Our target was a DUF771 domain-containing protein, or possibly one domain of it. The site was a highly charged stretch of helices and loops, rich in arginine and lysine, and the binder was an antibody Fv.

The target sequence: METTLKINPEITITLPEDKVIVDRSEYEQLKREADYRGLWDVTELKNRYHRDKEWFKRNVFSPYERELRDRIVMYPHGGKSSYLCKPIPFDDFVQSHFPEISKRAEK

The starting design: VH: QVQLVQSGAEVKKPGASVKVSCKAFGYTSTNVFIHWVRQAPGQGLEWVGWIYISDGDTNYAQKFQGRVTMTRDTSISTAYMELSRLRSDDTAVYYCARTAPGLPSSAGFAYWGQGTMVTVSS VL: DIQMTQSPSSVSASVGDRVTIACRASQSVDFLVNWYQQRPGKAPQLLIYAADLLASGVPSRFSGSGSGTDFTLTINSLQPEDFATYYCQQAHGNSDTFGGGTKLEIK

Folding the sequences together gives this model.
Amino acid sequence: METTLKINPEITITLPEDKVIVDRSEYEQLKREADYRGLWDVTELKNRYHRDKEWFKRNVFSPYERELRDRIVMYPHGGKSSYLCKPIPFDDFVQSHFPEISKRAEK
Amino acid sequence: QVQLVQSGAEVKKPGASVKVSCKAFGYTSTNVFIHWVRQAPGQGLEWVGWIYISDGDTNYAQKFQGRVTMTRDTSISTAYMELSRLRSDDTAVYYCARTAPGLPSSAGFAYWGQGTMVTVSS
Amino acid sequence: DIQMTQSPSSVSASVGDRVTIACRASQSVDFLVNWYQQRPGKAPQLLIYAADLLASGVPSRFSGSGSGTDFTLTINSLQPEDFATYYCQQAHGNSDTFGGGTKLEIK
């Protein structure tokens, strides 16, 4: 027969200033909403990267078209449609290729 | 130090098929396009197509649509090009090629295999 | 498929000469043209990519220019090792196309 000892300690847990506690259901809803934000257009790219459509066309969309088209970026099919980017994969792509993109952009 | 090593020369009869391999050494990222380029004796360079190693997506020159199939085996870092219904004018050296690591696939082919001579004769 | 028309098909020149080779695309390819040198019995060697960027290890006497549809390769002060065949290649979109080649011969 195993003997069980019960103790009722008083435990204090201090959160760092940059942490919060939320309900799991609320957390999952926020994650789902972020996952469902849709696609970034060139206006969003300008807001996030401070570069306009022509900068991205010259330094990213054109040279990396084969890597990006229909995998990460929807390319315009005519003069009126726009580039639409998957948010997280596109940012990961830009960051991982940043040295070469920066080198080309300087010229 | 990227290096591309191709399979050996092939002699085939008209109507047969040939499958050429291209094994990559050095940098092993699957985010790479392997291109195939052929050159008939005394002739210029002719692009055949590419395969994207990560997902197996392919694109072929219109001339080869329906006769060429490109595949890969990522476990052994090898790409393949198969050309079917061979004709005498398919006699050529077949190269695999790729861009330098870190550069876009549009940046030209810095690395080439040694070439595989395919001879089609009756 | 985009067609690449390369001219001339051959050129005779002497050591020390300046040679210009032209390539024209059937539609705009932006700056996505590459140049190769091929010596007999050897695989092609990349000289220029993105119209005007020198590939690693290529001597500075080689230069490229152009955009849109018209592109040139220039070789300043020819050396004996420069007598070879030269190819342009477009890399715009999903497919590539090589020019017909230019054979550079010693006069």

Every structure here was modelled, and every verdict on binding was a prediction from that model, not a measurement. Numbering is sequential along each chain rather than by an antibody scheme, and residues without a VH or VL label belong to the target.

At the start, R66 formed a salt bridge with VL D96 and hydrogen bonds with the backbones of VL A91, VL G93 and VL S95. VH D55 and VH D57 paired with R71, while CDR-H3 lay against P63, Y64, E67 and E100. Each variant was made from, and compared with, the best design so far, which we'll call the parent.

We begin with VH F33K, in CDR-H1, where the phenylalanine rested against R66 and E67. Predicted binding after this mutation was sharply reduced. The lysine variant could not be placed reliably, but it had probably suffered from trading a broad aromatic face for a flexible, charged chain.

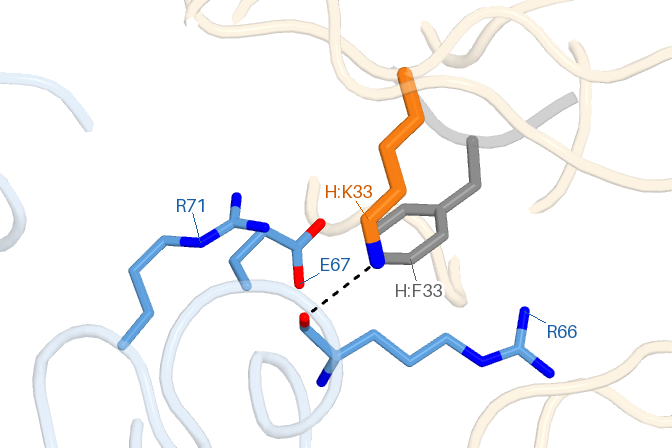
VH F33K near R66, E67 and R71, with the old side chain gray, the new one orange and target residues blue. Throughout, dashed lines are the polar contacts of just the one model drawn; a bond that most other predictions lack is treated as absent in the text.

VL D96S changed the CDR-L3 aspartate that paired with R66. With serine there, the modelled complex seemed far more loosely bound. No dependable pose emerged. Serine cannot balance an arginine's charge, which likely mattered for an arginine so closely surrounded by the antibody.

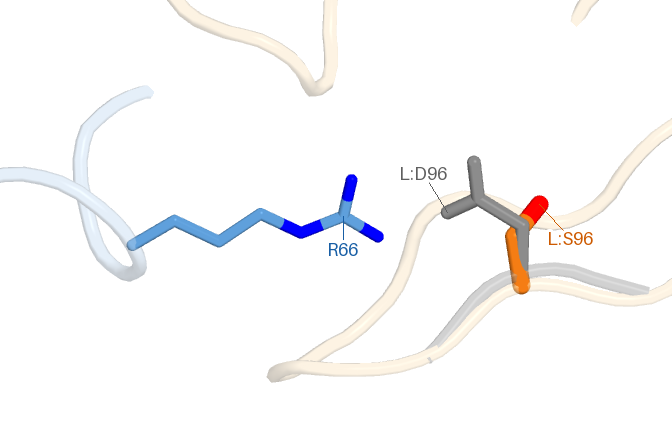
VL D96S beside R66, with the variant laid onto the parent's pose.

VH Y52F removed the hydroxyl from a CDR-H2 tyrosine lying against R71. Its predicted affinity came out about even with that of the parent, which was kept. Phenylalanine made the same contact, suggesting that the ring did the work.

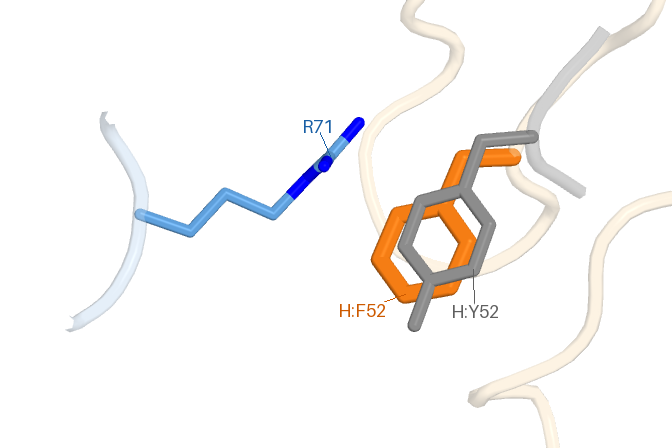
VH Y52F beside target R71.

VL D30E lengthened a CDR-L1 acid that hydrogen-bonded to S62. One would expect this variant to bind more tightly, and it became the parent. Glutamate kept the bond to S62 and added a salt bridge with K57, probably because one extra methylene gave the carboxylate more reach.

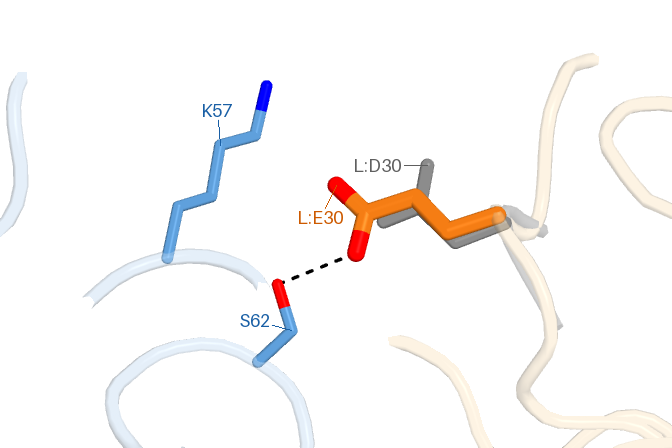
VL D30E with target K57 and S62.

VH S106A took us to CDR-H3, where the serine sat against P63 and hydrogen-bonded to its backbone. When alanine was introduced, predicted binding was weakened. It only grazed P63 and R66. With no hydroxyl to donate a hydrogen bond, the loop had presumably lost one of its fastenings.

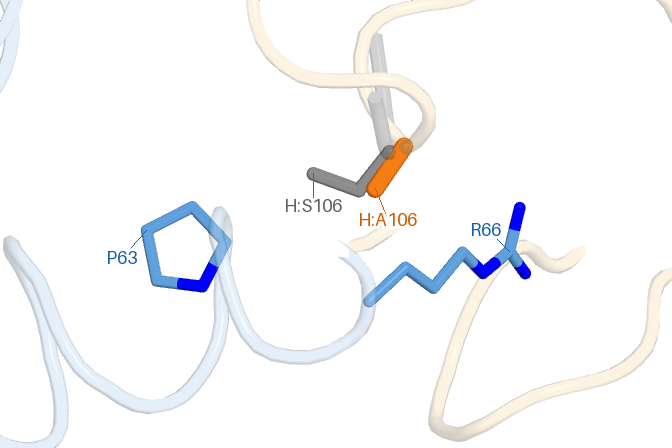
VH S106A with target P63 and R66.

VH F33E put an acid in place of the ring that lay on R66 and E67. In the prediction, binding declined steeply. The model gave no trustworthy arrangement, yet both signs of charge had now fared badly here, pointing to lost ring packing as the common cause.

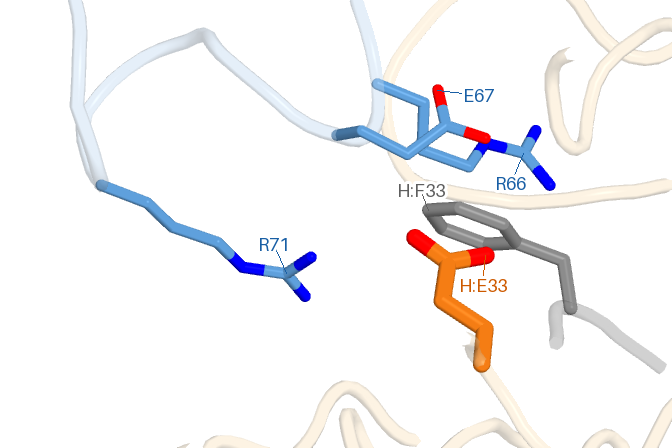
VH F33E near target R66, E67 and R71.

VL D52W placed a large aromatic in CDR-L2, where the aspartate had no consistent target contact. Computed binding after the change was reduced. The tryptophan leaned on K107, but the salt bridge between VL E30 and K57 disappeared. The new contact apparently could not repay that loss, or the removal of an acid near a lysine.

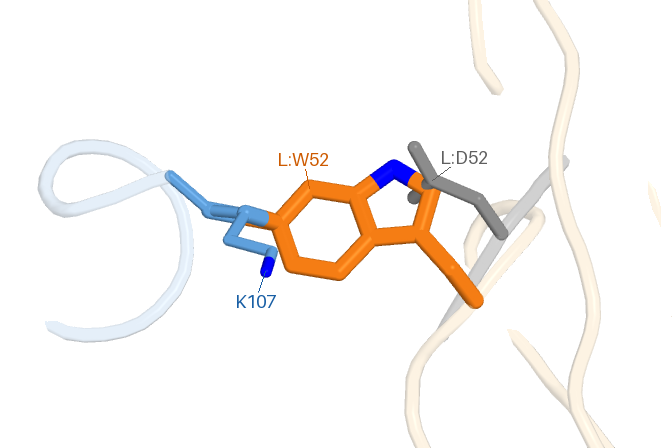
VL D52W beside target K107.

VL N94L altered a CDR-L3 asparagine that only brushed R66 and R69. With leucine, the modelled complex seemed more tightly bound, so the parent became VL D30E+N94L. Leucine settled against both arginines. Remember that arginine has a hydrocarbon stem as well as a charged tip, so a nonpolar neighbour plausibly found useful surface there.

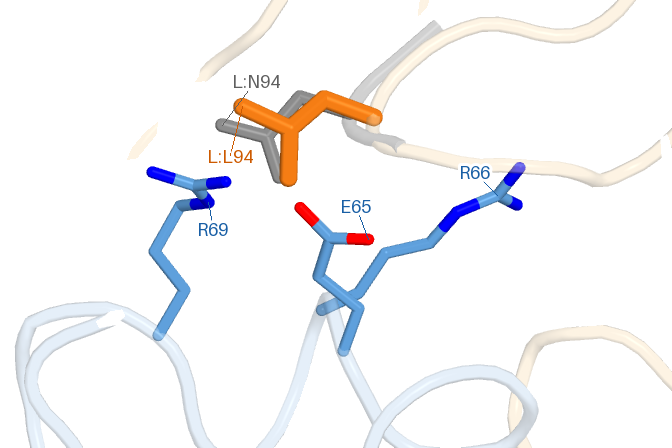
VL N94L with target E65, R66 and R69.

VH S106W exchanged the small serine bonded to the P63 backbone for tryptophan. Its predicted affinity came out behind the parent's. The indole lay on P63 and Y64, and contacts shifted around it: VL F31 moved from R58 to P63 and VL L94 reached E65, while VH L103 lost E100 and VH P104 lost P63. Extra surface seemed a poor trade for the hydrogen bond and the loop's original seating.

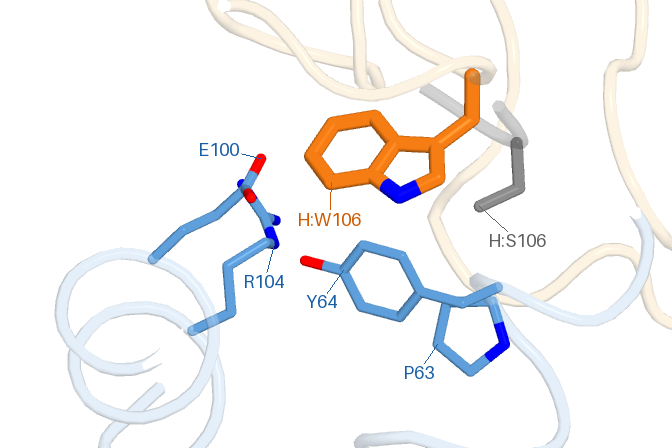
VH S106W with target P63, Y64, E100 and R104.

VL E30L replaced a glutamate that, in this parent, hydrogen-bonded to S62 but no longer showed the K57 bridge. One would expect this variant to bind far more weakly. Its pose was too uncertain to read, though leucine offers neither a hydrogen bond nor a negative charge, and the position likely needed at least one.

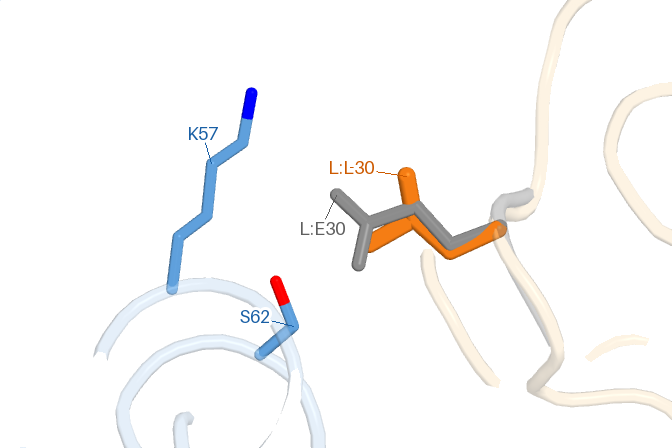
VL E30L near K57 and S62, with the variant laid onto the parent's pose.

VL L32S shortened a CDR-L1 leucine that covered S62 and P63. When serine was introduced, predicted binding was weakened. It made no lasting target contact, and although VL L53 picked up K103, VH S105 stopped packing against R66, as did VH S106 against P63. The leucine may therefore have both filled space and helped position CDR-H3.

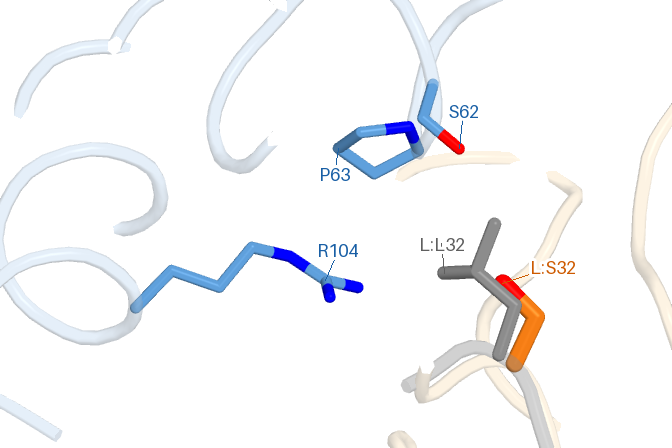
VL L32S with target S62, P63 and R104.

VL L53D swapped a CDR-L2 leucine resting on K107 for aspartate. With this mutation in the parent, predicted binding improved, and VL D30E+N94L+L53D was carried forward. The aspartate stayed against K107 and formed salt bridges with both it and R104, while VL F31 gained contact with P63. One acid answering two positive charges was the likely benefit.

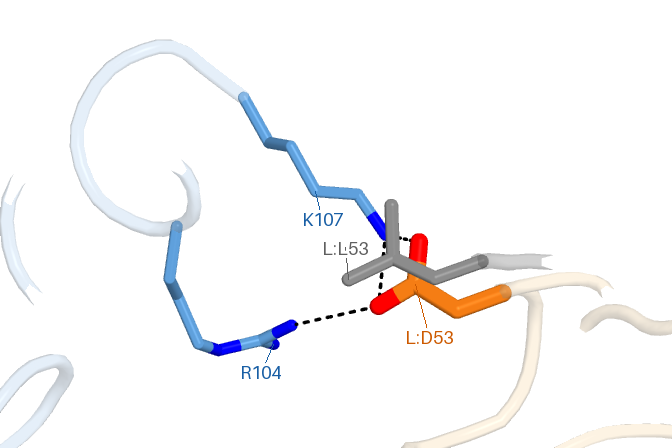
VL L53D with target R104 and K107.

VH Y52F was then made in this new parent, where the tyrosine still lay against R71. Predicted binding afterwards was essentially unchanged, and the tyrosine stayed. Phenylalanine again preserved the contact, so the hydroxyl looked dispensable in both backgrounds.

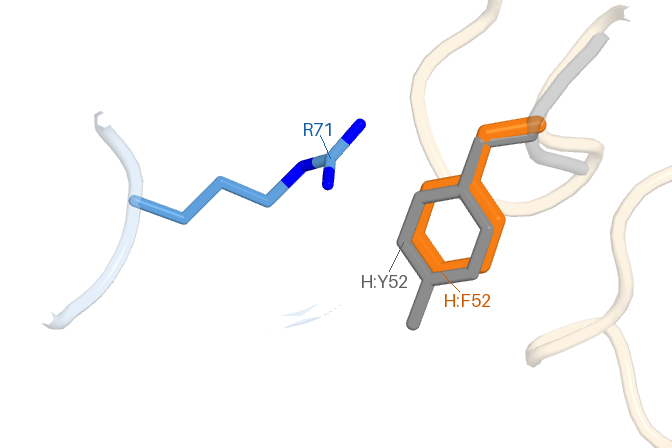
VH Y52F in the updated parent, beside target R71.

VH S105H changed a CDR-H3 serine that touched R66 and hydrogen-bonded to E67 through both backbone and side chain. With histidine, the modelled complex seemed much more loosely bound. Yet histidine kept both kinds of bond to E67, added bonds to R66 and the P63 backbone, and pressed against Y64, R66 and E67. Elsewhere, VH W50 gained R66 and VL F31 lost P63. These contacts did not explain the result, although strain from fitting a ring into a serine's space was one possibility.

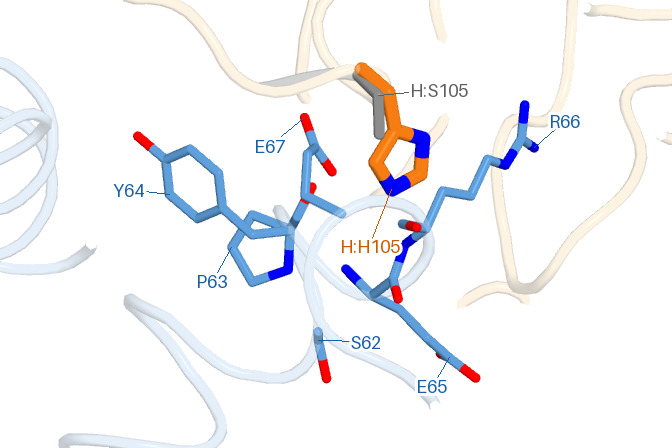
VH S105H with target S62, P63, Y64, E65, R66 and E67.

VL S95R put arginine at a CDR-L3 position whose backbone hydrogen-bonded to R66. Its computed affinity came out about even, and the parent was retained. The arginine only skimmed R66, and the backbone bond was no longer seen. Perhaps the rest of the loop held R66 well enough without it.

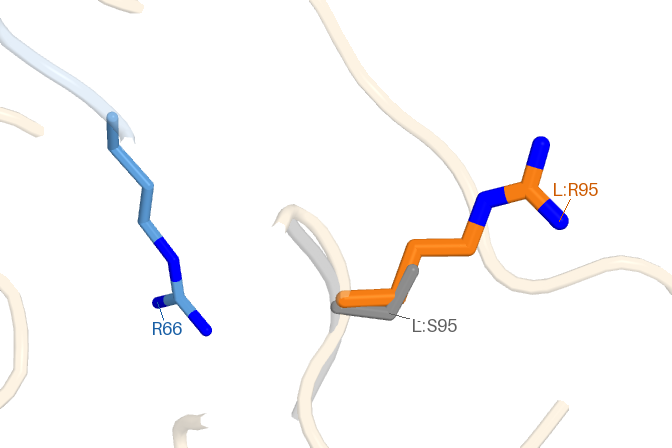
VL S95R beside target R66.

VH S106I brought a branched, nonpolar side chain to the serine that touched P63 and bonded to its backbone. One would expect this variant to bind more weakly than the parent. Isoleucine lay against P63 and Y64. VH P104 traded P63 for H97, VL D53 paired with K103 and VL L94 reached E65, but VH L103 lost its packing with E100 and VH S105 with R66. Alanine, tryptophan and isoleucine all gave up the hydrogen bond to P63, making that the simplest shared explanation.

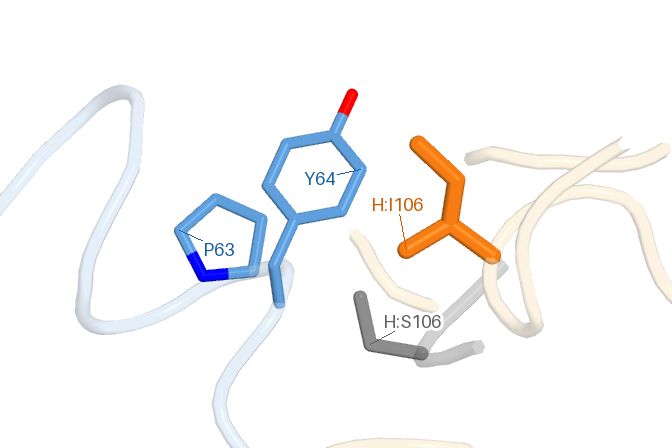
VH S106I with target P63 and Y64.

VL D53K reversed the charge of the aspartate bridging R104 and K107. When lysine was introduced, predicted binding was weakened. It rested against R104 with both salt bridges gone, and VL F31 let go of P63 and R104. That supported the idea that this basic patch favored a negative partner.

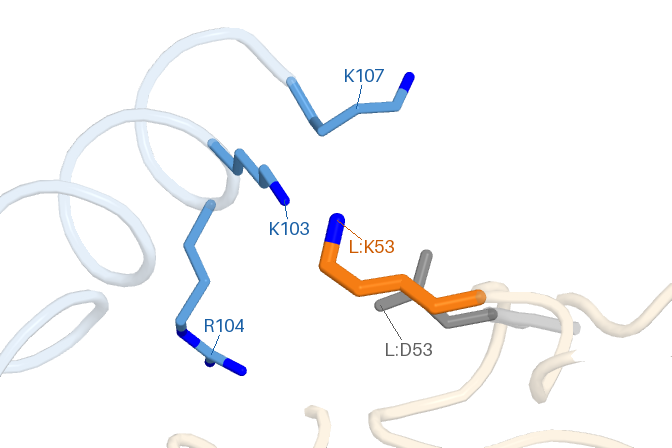
VL D53K with target K103, R104 and K107.

VH F33D substituted a short acid for the phenylalanine lying across R66 and E67. Once it was introduced, computed binding declined sharply. Aspartate scarcely reached R66, the VL S95 backbone lost its bond to that arginine, and VL F31 lost P63. As with lysine and glutamate, a charge apparently could not stand in for the ring.

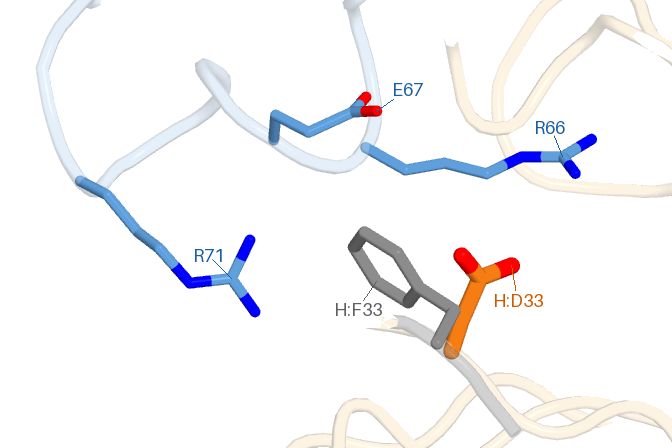
VH F33D near target R66, E67 and R71.

The best design overall was therefore VL D30E+N94L+L53D, with VH unchanged. It was predicted to bind far better than the start, and its interface was modelled with confidence.

Its sequence: VH: QVQLVQSGAEVKKPGASVKVSCKAFGYTSTNVFIHWVRQAPGQGLEWVGWIYISDGDTNYAQKFQGRVTMTRDTSISTAYMELSRLRSDDTAVYYCARTAPGLPSSAGFAYWGQGTMVTVSS VL: DIQMTQSPSSVSASVGDRVTIACRASQSVEFLVNWYQQRPGKAPQLLIYAADDLASGVPSRFSGSGSGTDFTLTINSLQPEDFATYYCQQAHGLSDTFGGGTKLEIK

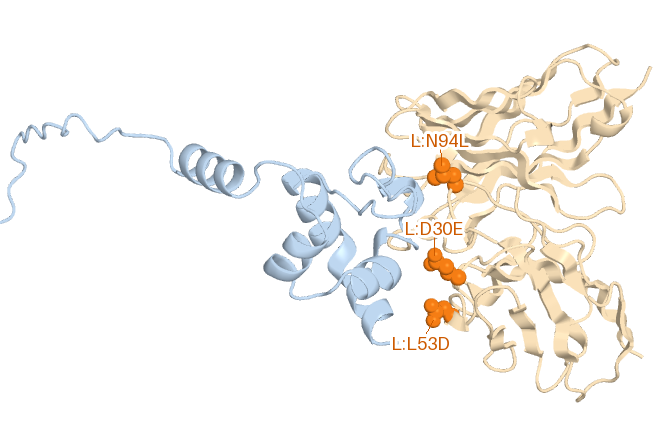
The whole final complex, with the target pale blue, the binder pale orange and the side chains of VL D30E+N94L+L53D as orange spheres.

So what did this target want from a binder? Above all, the predictions favored a close fit around R66: an acid at VL 96, backbone hydrogen bonds from CDR-L3, a nonpolar leucine at VL 94, and the ring of VH F33 across R66 and E67. In CDR-H3 they favored small hydroxyl side chains, with VH S105 bonding to E67 and VH S106 to the P63 backbone.

Around that core, they favored an acid at VL 30 facing S62, preferably glutamate, the bulk of leucine at VL 32, and aspartate at VL 53 for R104 and K107. VL D52 also paired with K107 in the final model. R71 accepted either tyrosine or phenylalanine at VH 52, alongside VH D55 and VH D57, which were never varied.

What the predictions argued against was a charge at VH 33, a bulkier residue at VH 105, VH 106 or VL 52, a positive charge at VL 53, and the loss of the acids at VL 30 and VL 96. Added contact alone was a poor guide, and the favored mutations were those that suited the neighbouring target residues while leaving the core in place.